Engineer: The target is adenine phosphoribosyltransferase from Actinomycetes.

Target sequence: MIREQASNHVHKLMDSYPGFPSPGILFRDLTPVFADPIAFRAVIDALMHDALTADGAADVVAIAGVEARGFLLAAAGAYSAGLGVVAVRKAGKLPGDVLAQSYDLEYGTAELELHEGRLPAGSRVLLVDDLLATGGTLAAAASLVERAGYVVAGIRIVLELDGLGGRDRLTGYDVQSIAHC

Starting binder: MTEEEKRREKYRKAAYDFASYVKETKGIKPFKKDEDGEVIFNEKGKAILDDEFEAIDPGDKEYFAALFLQILNQ

Co-folded model of the target and the binder:
């Protein structure tokens, strides 16, 4: 199974840092997965699977990635599938027509942004990222994509941390994750 | 003490404990501080992020959000 093979690569190659940031919450480093050409291809193929196999004409036109590691996934996935890229990034001081979305994290407020007007209204966009933990970042990213006039066709994640409520925060979206911890 | 005041006090204590952990793990302060060295809270009672901490990847913020929940629920 394509997703199961990718999950095995993720579990085999990811690093964990015991006690960081805390004993009960382990930081997982996916960069060894991305550096391995066999694992990286397997991950990208798994993330794109539904977009490549949708019944009828493929109607996803772009992959949205969240800064910074999501940009890697979105660029590789979009290139592989012949699609465009939408960058969802940390709020900056750049001028122009940007949409911003504030969201609450448990310790404070953060903000994401994207440049509007890059795609026609109604464009279907696949949202990708490396991690789903508490879900606040991805919920904000999905809101931004929708406020830009696009449709979130699905959400695809490399690693999901179970037990933190992230998936519940994304109720109503088609969320699929390659690996779970 | 009202339930709202209890909630605010619990959050403030967690914010200071969290700041200590983040300094130990990242070597940077997570929150802006006033001239007296105290954490600045907005009108909603949330700590205001230091610019360097706000600049970290959103995915890393998610791990620290999980850490804050752990501290808050102690």
């Amino acid at each position: 199974m394509i997703r199961e093979q990718a999950s095995n690569h993720v579990h085999k190659l990811m690093d964990s840092y015991p006690g960081f940031p805390s004993p009960g919450i382990l930081f997982r480093d996916l960069t060894p997965v991305f550096a391995d050409p066999i694992a990286f291809r397997a991950v990208i193929d798994a993330l794109m699977h539904d977009a490549l196999t949708a019944d009828g004409a493929a109607d996803v036109v772009a992959i949205a990635g969240v800064e910074a590691r999501g940009f890697l996934l979105a660029a590789a996935g979009a290139y592989s599938a012949g699609l465009g890229v939408v960058a969802v990034r940390k709020a900056g001081k750049l001028p122009g027509d940007v949409l911003a979305q504030s969201y609450d994290l448990e310790y404070g407020t953060a903000e994401l942004e994207l440049h509007e007007g890059r795609l026609p209204a109604g464009s279907r966009v696949l949202l990708v990222d490396d991690l789903l933990a508490t879900g606040g970042t991805l919920a904000a990213a999905a809101s931004l994509v929708e406020r830009a006039g696009y449709v979130v066709a699905g959400i695809r994640i490399v690693l999901e941390l179970d037990g933190l409520g992230g998936r519940d925060r994304l109720t109503g979206y088609d969320v699929q994750s390659i690996a779970h911890c | 003490m009202t339930e709202e005041e209890k909630r605010r006090e619990k959050y403030r204590k967690a914010a200071y404990d969290f700041a200590s952990y983040v300094k130990e793990t990242k070597g940077i302060k997570p929150f802006k501080k006033d001239e007296d060295g105290e954490v600045i809270f907005n009108e909603k009672g949330k700590a205001i992020l230091d610019d360097e901490f706000e600049a970290i990847d959103p995915g890393d913020k998610e791990y620290f959000a999980a850490l804050f929940l752990q501290i808050l629920n102690q």

Analyst: Every structure and outcome here is computed, and none is measured.

Engineer: Does p.Leu49Ile/p.Tyr63Lys bind more tightly or more loosely than the starting binder?

Analyst: Far more loosely, as predicted, with no reliable pose. Binder Leu49 originally rests on target Tyr107, while binder Tyr63 lies against target Phe27, Leu131 and Leu161. Lysine probably suits that greasy patch poorly, though either change could be responsible.

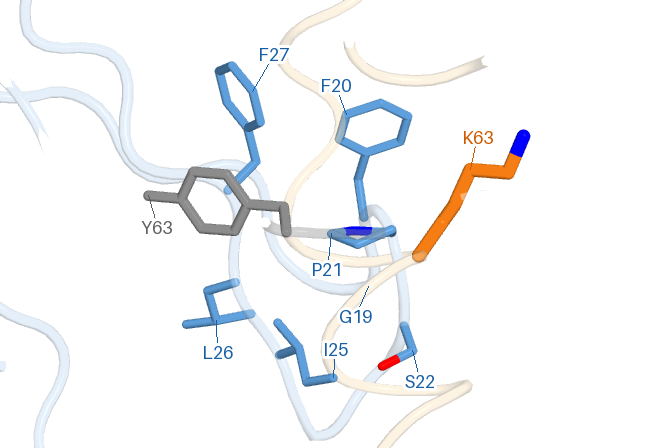
Binder p.Tyr63Lys overlaid on the earlier pose near target Ile25 and Phe27, with the old side chain gray, the new one orange and target residues blue. Only one of the repeated predictions is pictured each time, with dashes for its possible hydrogen bonds; the text counts only contacts that most of the models share.

Engineer: Can p.Glu62Leu/p.Leu69Phe out-bind the running best?

Analyst: No, it is predicted to fall far short, and its placement is uncertain. Binder Glu62 hydrogen-bonds to the target backbone from Thr134 to Thr137, which a leucine side chain cannot do. The other change enlarges binder Leu69, which sits against target Glu106.

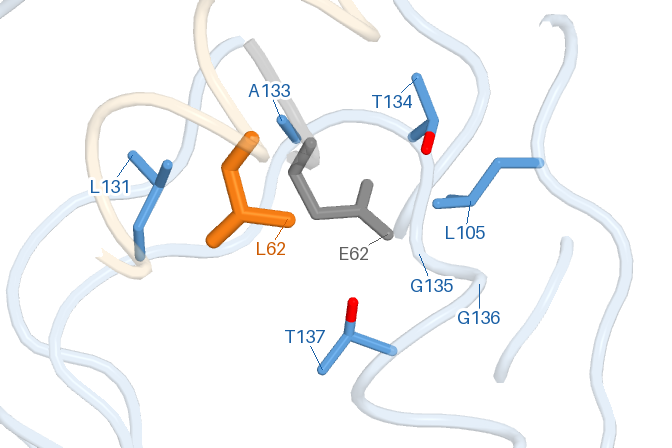
Binder p.Glu62Leu overlaid on the earlier pose beside target Ala133 to Thr137.

Engineer: Would dropping p.Glu62Leu/p.Leu67Met mean missing a better binder?

Analyst: No, predicted binding declines sharply, again without a dependable pose. Methionine keeps binder position 67, a neighbour of target Pro21, hydrophobic, so suspicion falls on the repeated loss of the binder's glutamate.

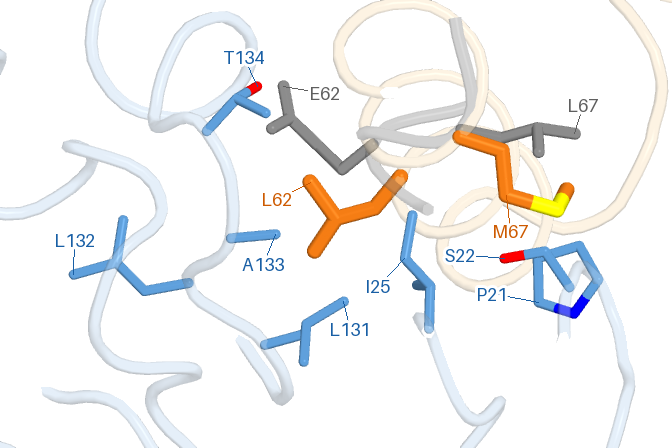
Binder p.Glu62Leu/p.Leu67Met overlaid on the earlier pose near target Pro21, Ile25 and Thr134.

Engineer: What does p.Lys61Tyr/p.Glu62Gln do to the strength of the complex?

Analyst: It greatly weakens the modelled complex, leaving no clear pose. Binder Lys61 lies along target Leu105 and Tyr107, where a ring may not fit. Glutamine keeps the length of binder Glu62 but loses its charge, which may matter beside the target's backbone NH groups.

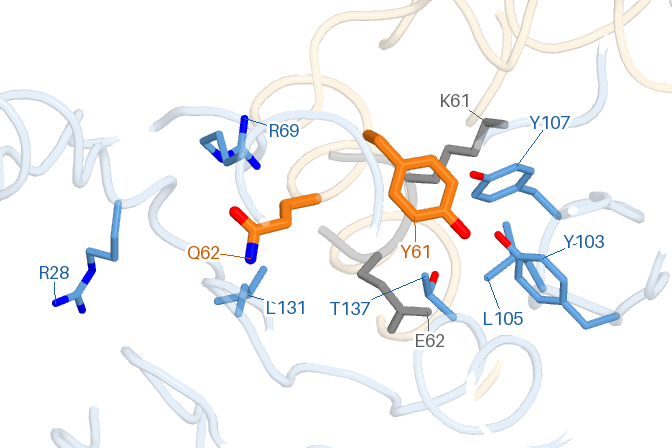
Binder p.Lys61Tyr/p.Glu62Gln overlaid on the earlier pose near target Leu105, Tyr107 and Thr137.

Engineer: Is p.Ala65Tyr/p.Leu69Arg tighter or looser than the running best?

Analyst: Looser in the prediction, with no trustworthy pose. Binder Ala65 tucks against target Leu105 and Tyr107, so tyrosine may crowd it. Arginine at binder position 69 might pair with target Glu106, but nothing establishes that.

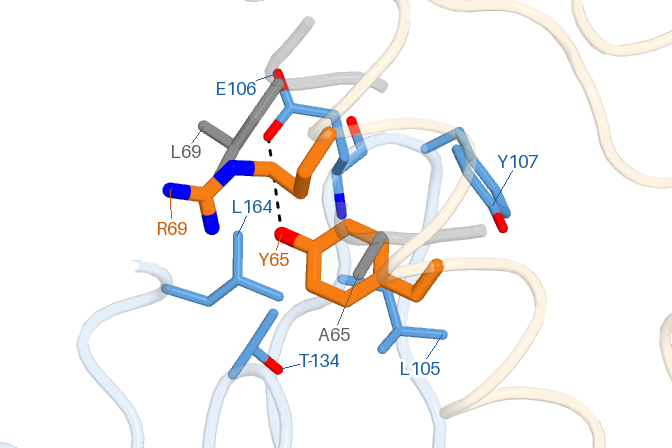
Binder p.Ala65Tyr/p.Leu69Arg near target Leu105, Glu106 and Tyr107.

Engineer: Can p.Gly59Gln/p.Ala66Gly beat the running best?

Analyst: Yes, it is predicted to, and both changes carry forward. Binder Gly59 only grazes the target, whereas Gln59 hydrogen-bonds to the backbone of target Val66, Glu67 and Ala68, and to Asp129. Binder Gly66 gives up most of alanine's contact with target Ile25 and Leu164. Filling a polar pocket is the likelier source of the gain, though the changes are not separated.

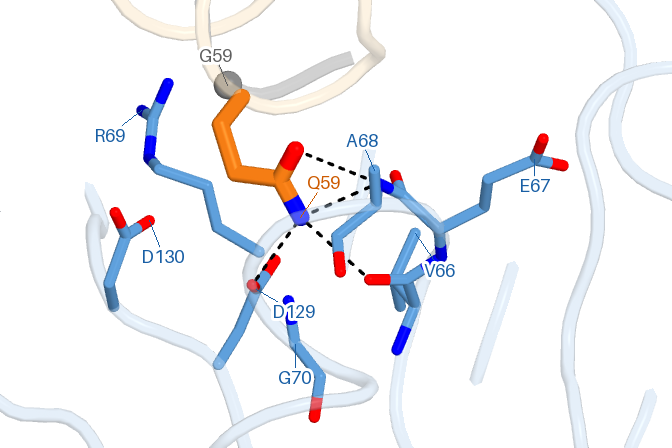
Binder p.Gly59Gln beside target Val66, Glu67, Ala68 and Asp129.

Engineer: Would skipping p.Tyr11Phe/p.Lys26Leu cost us a better binder?

Analyst: Yes, predicted binding improves, making this the running best. Binder Tyr11 has no stable contact by this stage, and Phe11 merely brushes target Glu106 and Tyr107. Binder position 26 makes no lasting contact either way. Binder Tyr21 and Glu24 newly meet target Pro21 and Phe20, respectively, so the effect may be indirect.

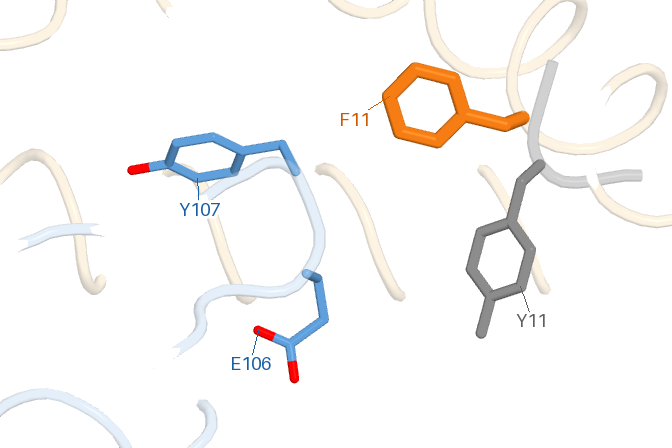
Binder p.Tyr11Phe near target Glu106 and Tyr107.

Engineer: How does p.Asp36Asn/p.Ile71Phe affect the complex?

Analyst: It weakens predicted binding. Binder position 36 stays out of contact, and Phe71 loses isoleucine's faint touch on target Ile25. Binder Leu69 and Gln70 also leave target Leu164, suggesting that the end of their helix sits less well.

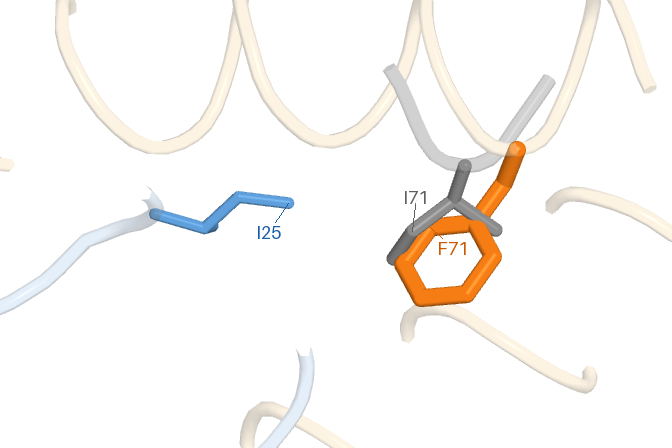
Binder p.Ile71Phe near target Ile25.

Engineer: Does p.Val22Ala/p.Glu62Asp tighten or loosen binding?

Analyst: It loosens it greatly in the prediction. Binder Asp62 still hydrogen-bonds to the target backbone around Thr134, but loses its bonds to Thr137, and binder Gln59 lets go of target Ala68. The shorter acid may shift the helix. Binder position 22 has no steady contact, although shrinking it could disturb the binder's own packing.

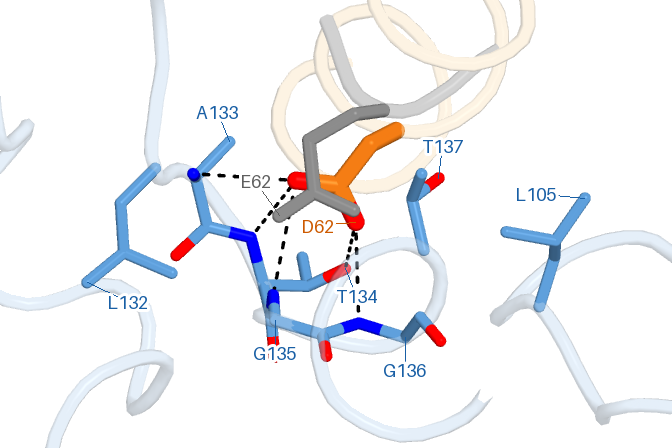
Binder p.Glu62Asp beside target Ala133 to Thr137.

Engineer: Can p.Pro58His/p.Asp60Asn outdo the running best?

Analyst: No, its predicted binding is much weaker. Binder Pro58 nestles against target Val66, Lys90 and Leu112, while histidine keeps only Lys90. The salt bridge from binder Asp60 to target Arg69 becomes a hydrogen bond, and binder Ala55 and Asp57 lose their bonds to target Lys90. Both shape and charge pairing appear to suffer.

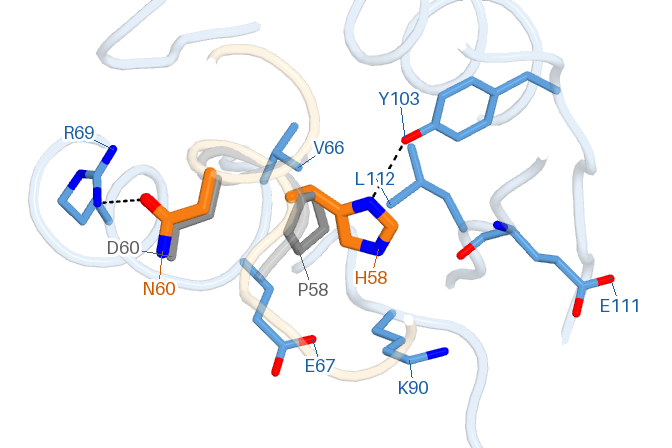
Binder p.Pro58His/p.Asp60Asn near target Val66, Arg69, Lys90 and Leu112.

Engineer: If I drop p.Phe31Leu/p.Ile56Ser, do I miss an improvement?

Analyst: No, modelled binding falls steeply, and no convincing pose emerges. Binder Phe31 presses on target Tyr107, and leucine may cover that ring less well. Binder Ile56 scarcely meets target Lys90, so any harm from serine might come through the binder's loop shape.

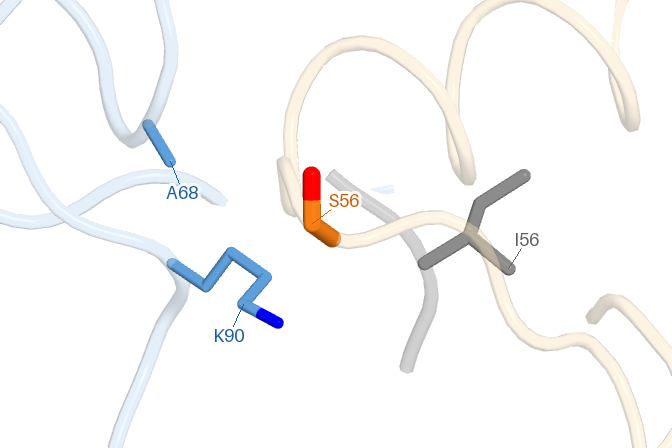
Binder p.Ile56Ser overlaid on the earlier pose near target Ala68 and Lys90.

Engineer: What does p.Tyr21Leu/p.Lys61Gln do to binding?

Analyst: It is predicted to weaken it. Binder Leu21 still touches target Pro21 but lacks tyrosine's hydrogen bond to its backbone. Binder Gln61 keeps target Leu105 and Tyr107, loses Ala110 and bonds to Lys90, while binder Asp57 loses its salt bridge to that lysine. The exchange looks unfavorable overall.

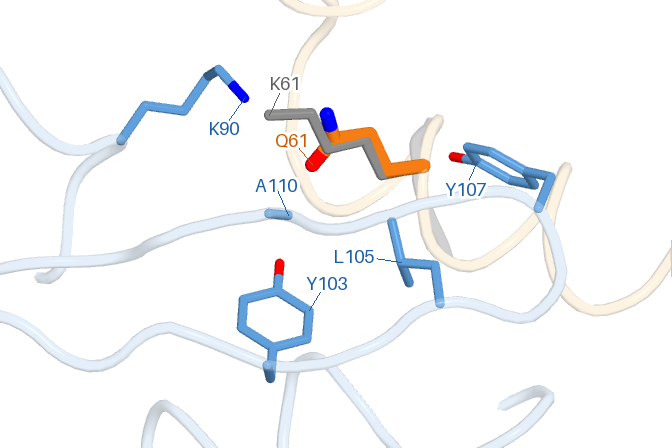
Binder p.Lys61Gln near target Lys90, Leu105, Tyr107 and Ala110.

Engineer: Is p.Glu62Asp/p.Ile71Phe a tighter or a looser binder?

Analyst: Looser, by prediction. Binder Asp62 reaches the target backbone from Ala133 to Thr137, but its bond to a threonine side chain moves from Thr137 to Thr134. Binder Gln59 again loses target Ala68, and binder Phe71 loses target Ile25. Plentiful hydrogen bonds evidently do not guarantee a better fit.

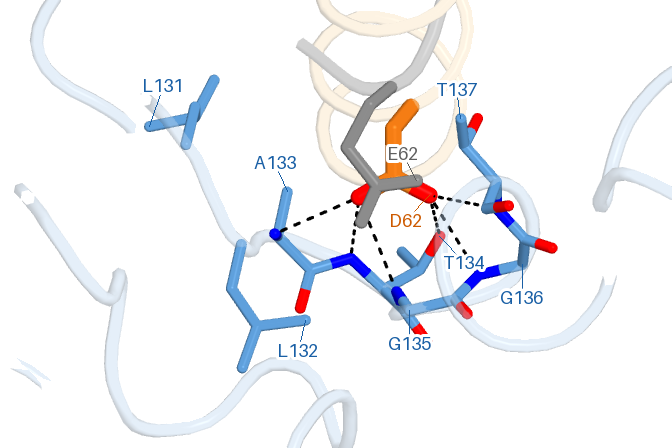
Binder p.Glu62Asp beside target Ala133, Thr134 and Thr137.

Engineer: Can p.Glu62Arg/p.Ile71Tyr surpass the running best?

Analyst: No, it is expected to bind far more weakly, and its pose is unresolved. Arginine puts a bulky positive group where the target's backbone holds the binder's carboxylate. That seems a bigger disruption than replacing binder Ile71, which hardly reaches target Ile25.

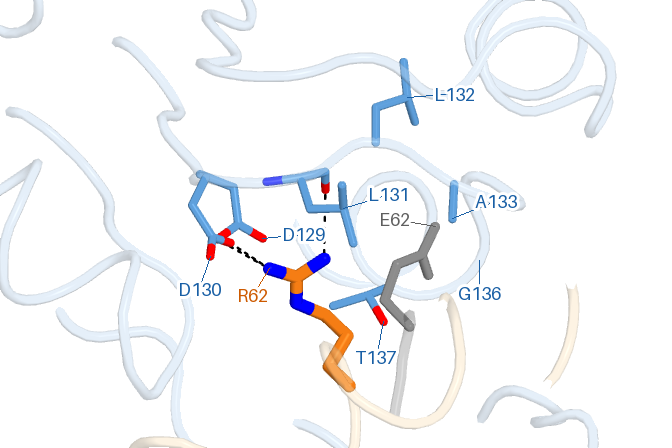
Binder p.Glu62Arg near target Asp129, Asp130, Ala133 and Thr137.

Engineer: Would leaving out p.Lys46Leu/p.Gln59Lys forfeit a better binder?

Analyst: No, predicted binding declines. Binder Lys59 forms salt bridges with target Asp129 and Asp130, but loses glutamine's backbone bonds to Ala68 and Arg69. An amide, able to donate and accept hydrogen bonds, may suit this pocket better. Binder Leu46 also trades target Thr109 for Tyr107 and Gly108, and removes a positive charge beside target Asp104.

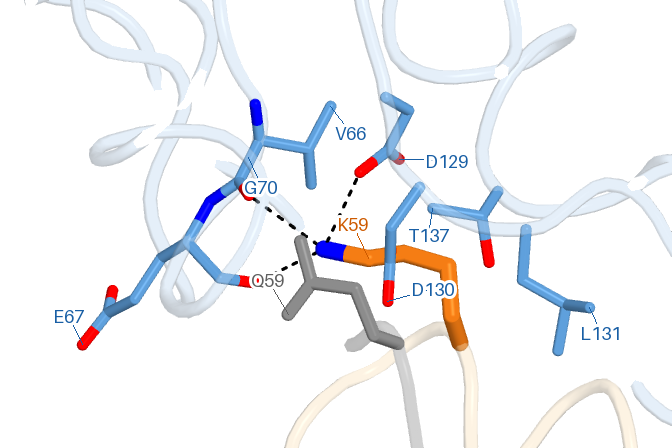
Binder p.Gln59Lys beside target Val66, Glu67, Asp129 and Asp130.

Engineer: What effect does p.Ala55Lys/p.Leu69Lys have on the complex?

Analyst: It strengthens the modelled complex and becomes the running best. Binder position 55 keeps its backbone bond to target Lys90. Binder Lys69 preserves the contacts leucine now makes with target Thr134 and Leu164, and adds a hydrogen bond to the Leu164 backbone. A long chain with a polar tip plausibly helps there, despite binder contacts lost at target Phe20 and Pro21.

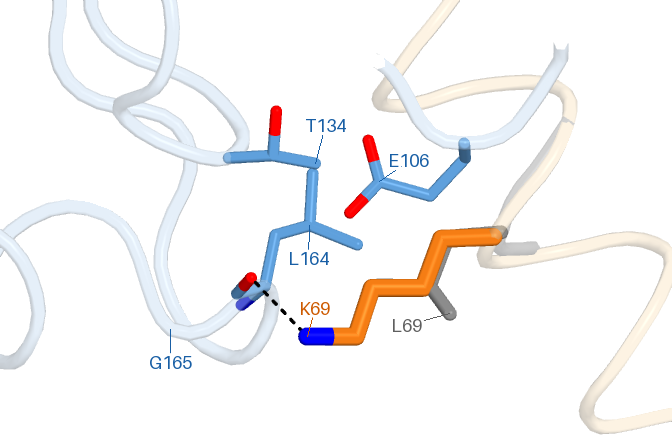
Binder p.Leu69Lys near target Glu106, Thr134 and Leu164.

Engineer: On this background, does p.Val22Ala/p.Glu62Asp bind more tightly or more loosely?

Analyst: Much more loosely, the prediction says. Binder Asp62 loses glutamate's contacts with target Leu131 and Thr137, binder Gln59 releases target Ala68, and binder Phe18 leaves target Tyr107. Binder Ala22 stays out of contact. Its two designs fare worse than the other aspartate design, so it may share the blame.

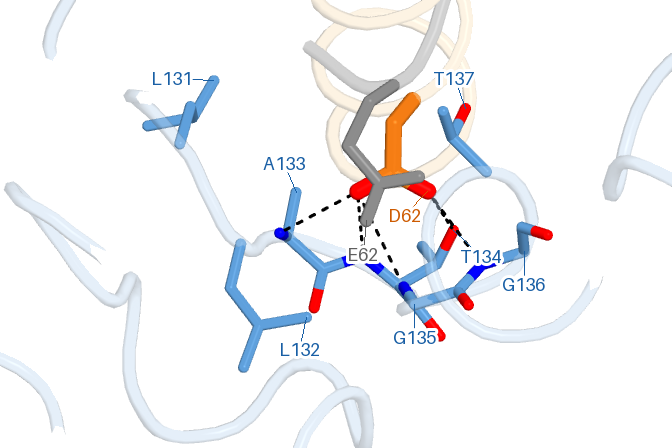
Binder p.Glu62Asp beside target Leu131, Thr134 and Thr137.

Engineer: Which design is best overall?

Analyst: The one carrying p.Tyr11Phe/p.Lys26Leu/p.Ala55Lys/p.Gly59Gln/p.Ala66Gly/p.Leu69Lys. It is predicted to bind far better than the start, with a confidently modelled interface.

Final binder: MTEEEKRREKFRKAAYDFASYVKETLGIKPFKKDEDGEVIFNEKGKAILDDEFEKIDPQDKEYFAGLFKQILNQ

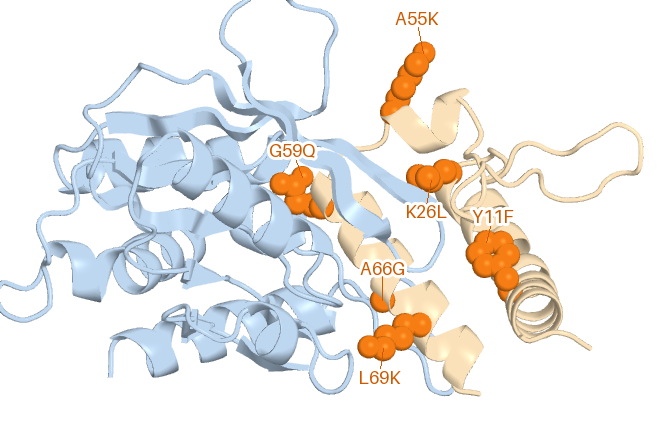
The whole final complex, with the target pale blue, the binder pale orange and side chains that differ from the start as orange spheres.

Engineer: What does this target want from a binder?

Analyst: Changes come in pairs, so individual roles are inferred. The predictions favor glutamate at binder position 62, reaching target Ala133 to Thr137, and glutamine at 59, bonding to the target's Val66 to Ala68 backbone and Asp129. They favor binder Pro58 against target Val66 and Leu112, with binder Asp57 and Asp60 pairing with target Lys90 and Arg69, respectively.

They also favor a hydrophobic surround for target Tyr107, supplied by binder Phe11, Phe18, Phe31, Leu49, Phe53, Phe64 and Phe68. Binder Tyr63 covers target Phe27, binder Lys61 and the small Ala65 meet target Leu105, and binder Lys69 reaches target Leu164.

They argue against shortening, neutralizing or reversing the acid at binder position 62, against lysine at 59 or 63, and against rings at 61, 65 or 71, as well as histidine at 58.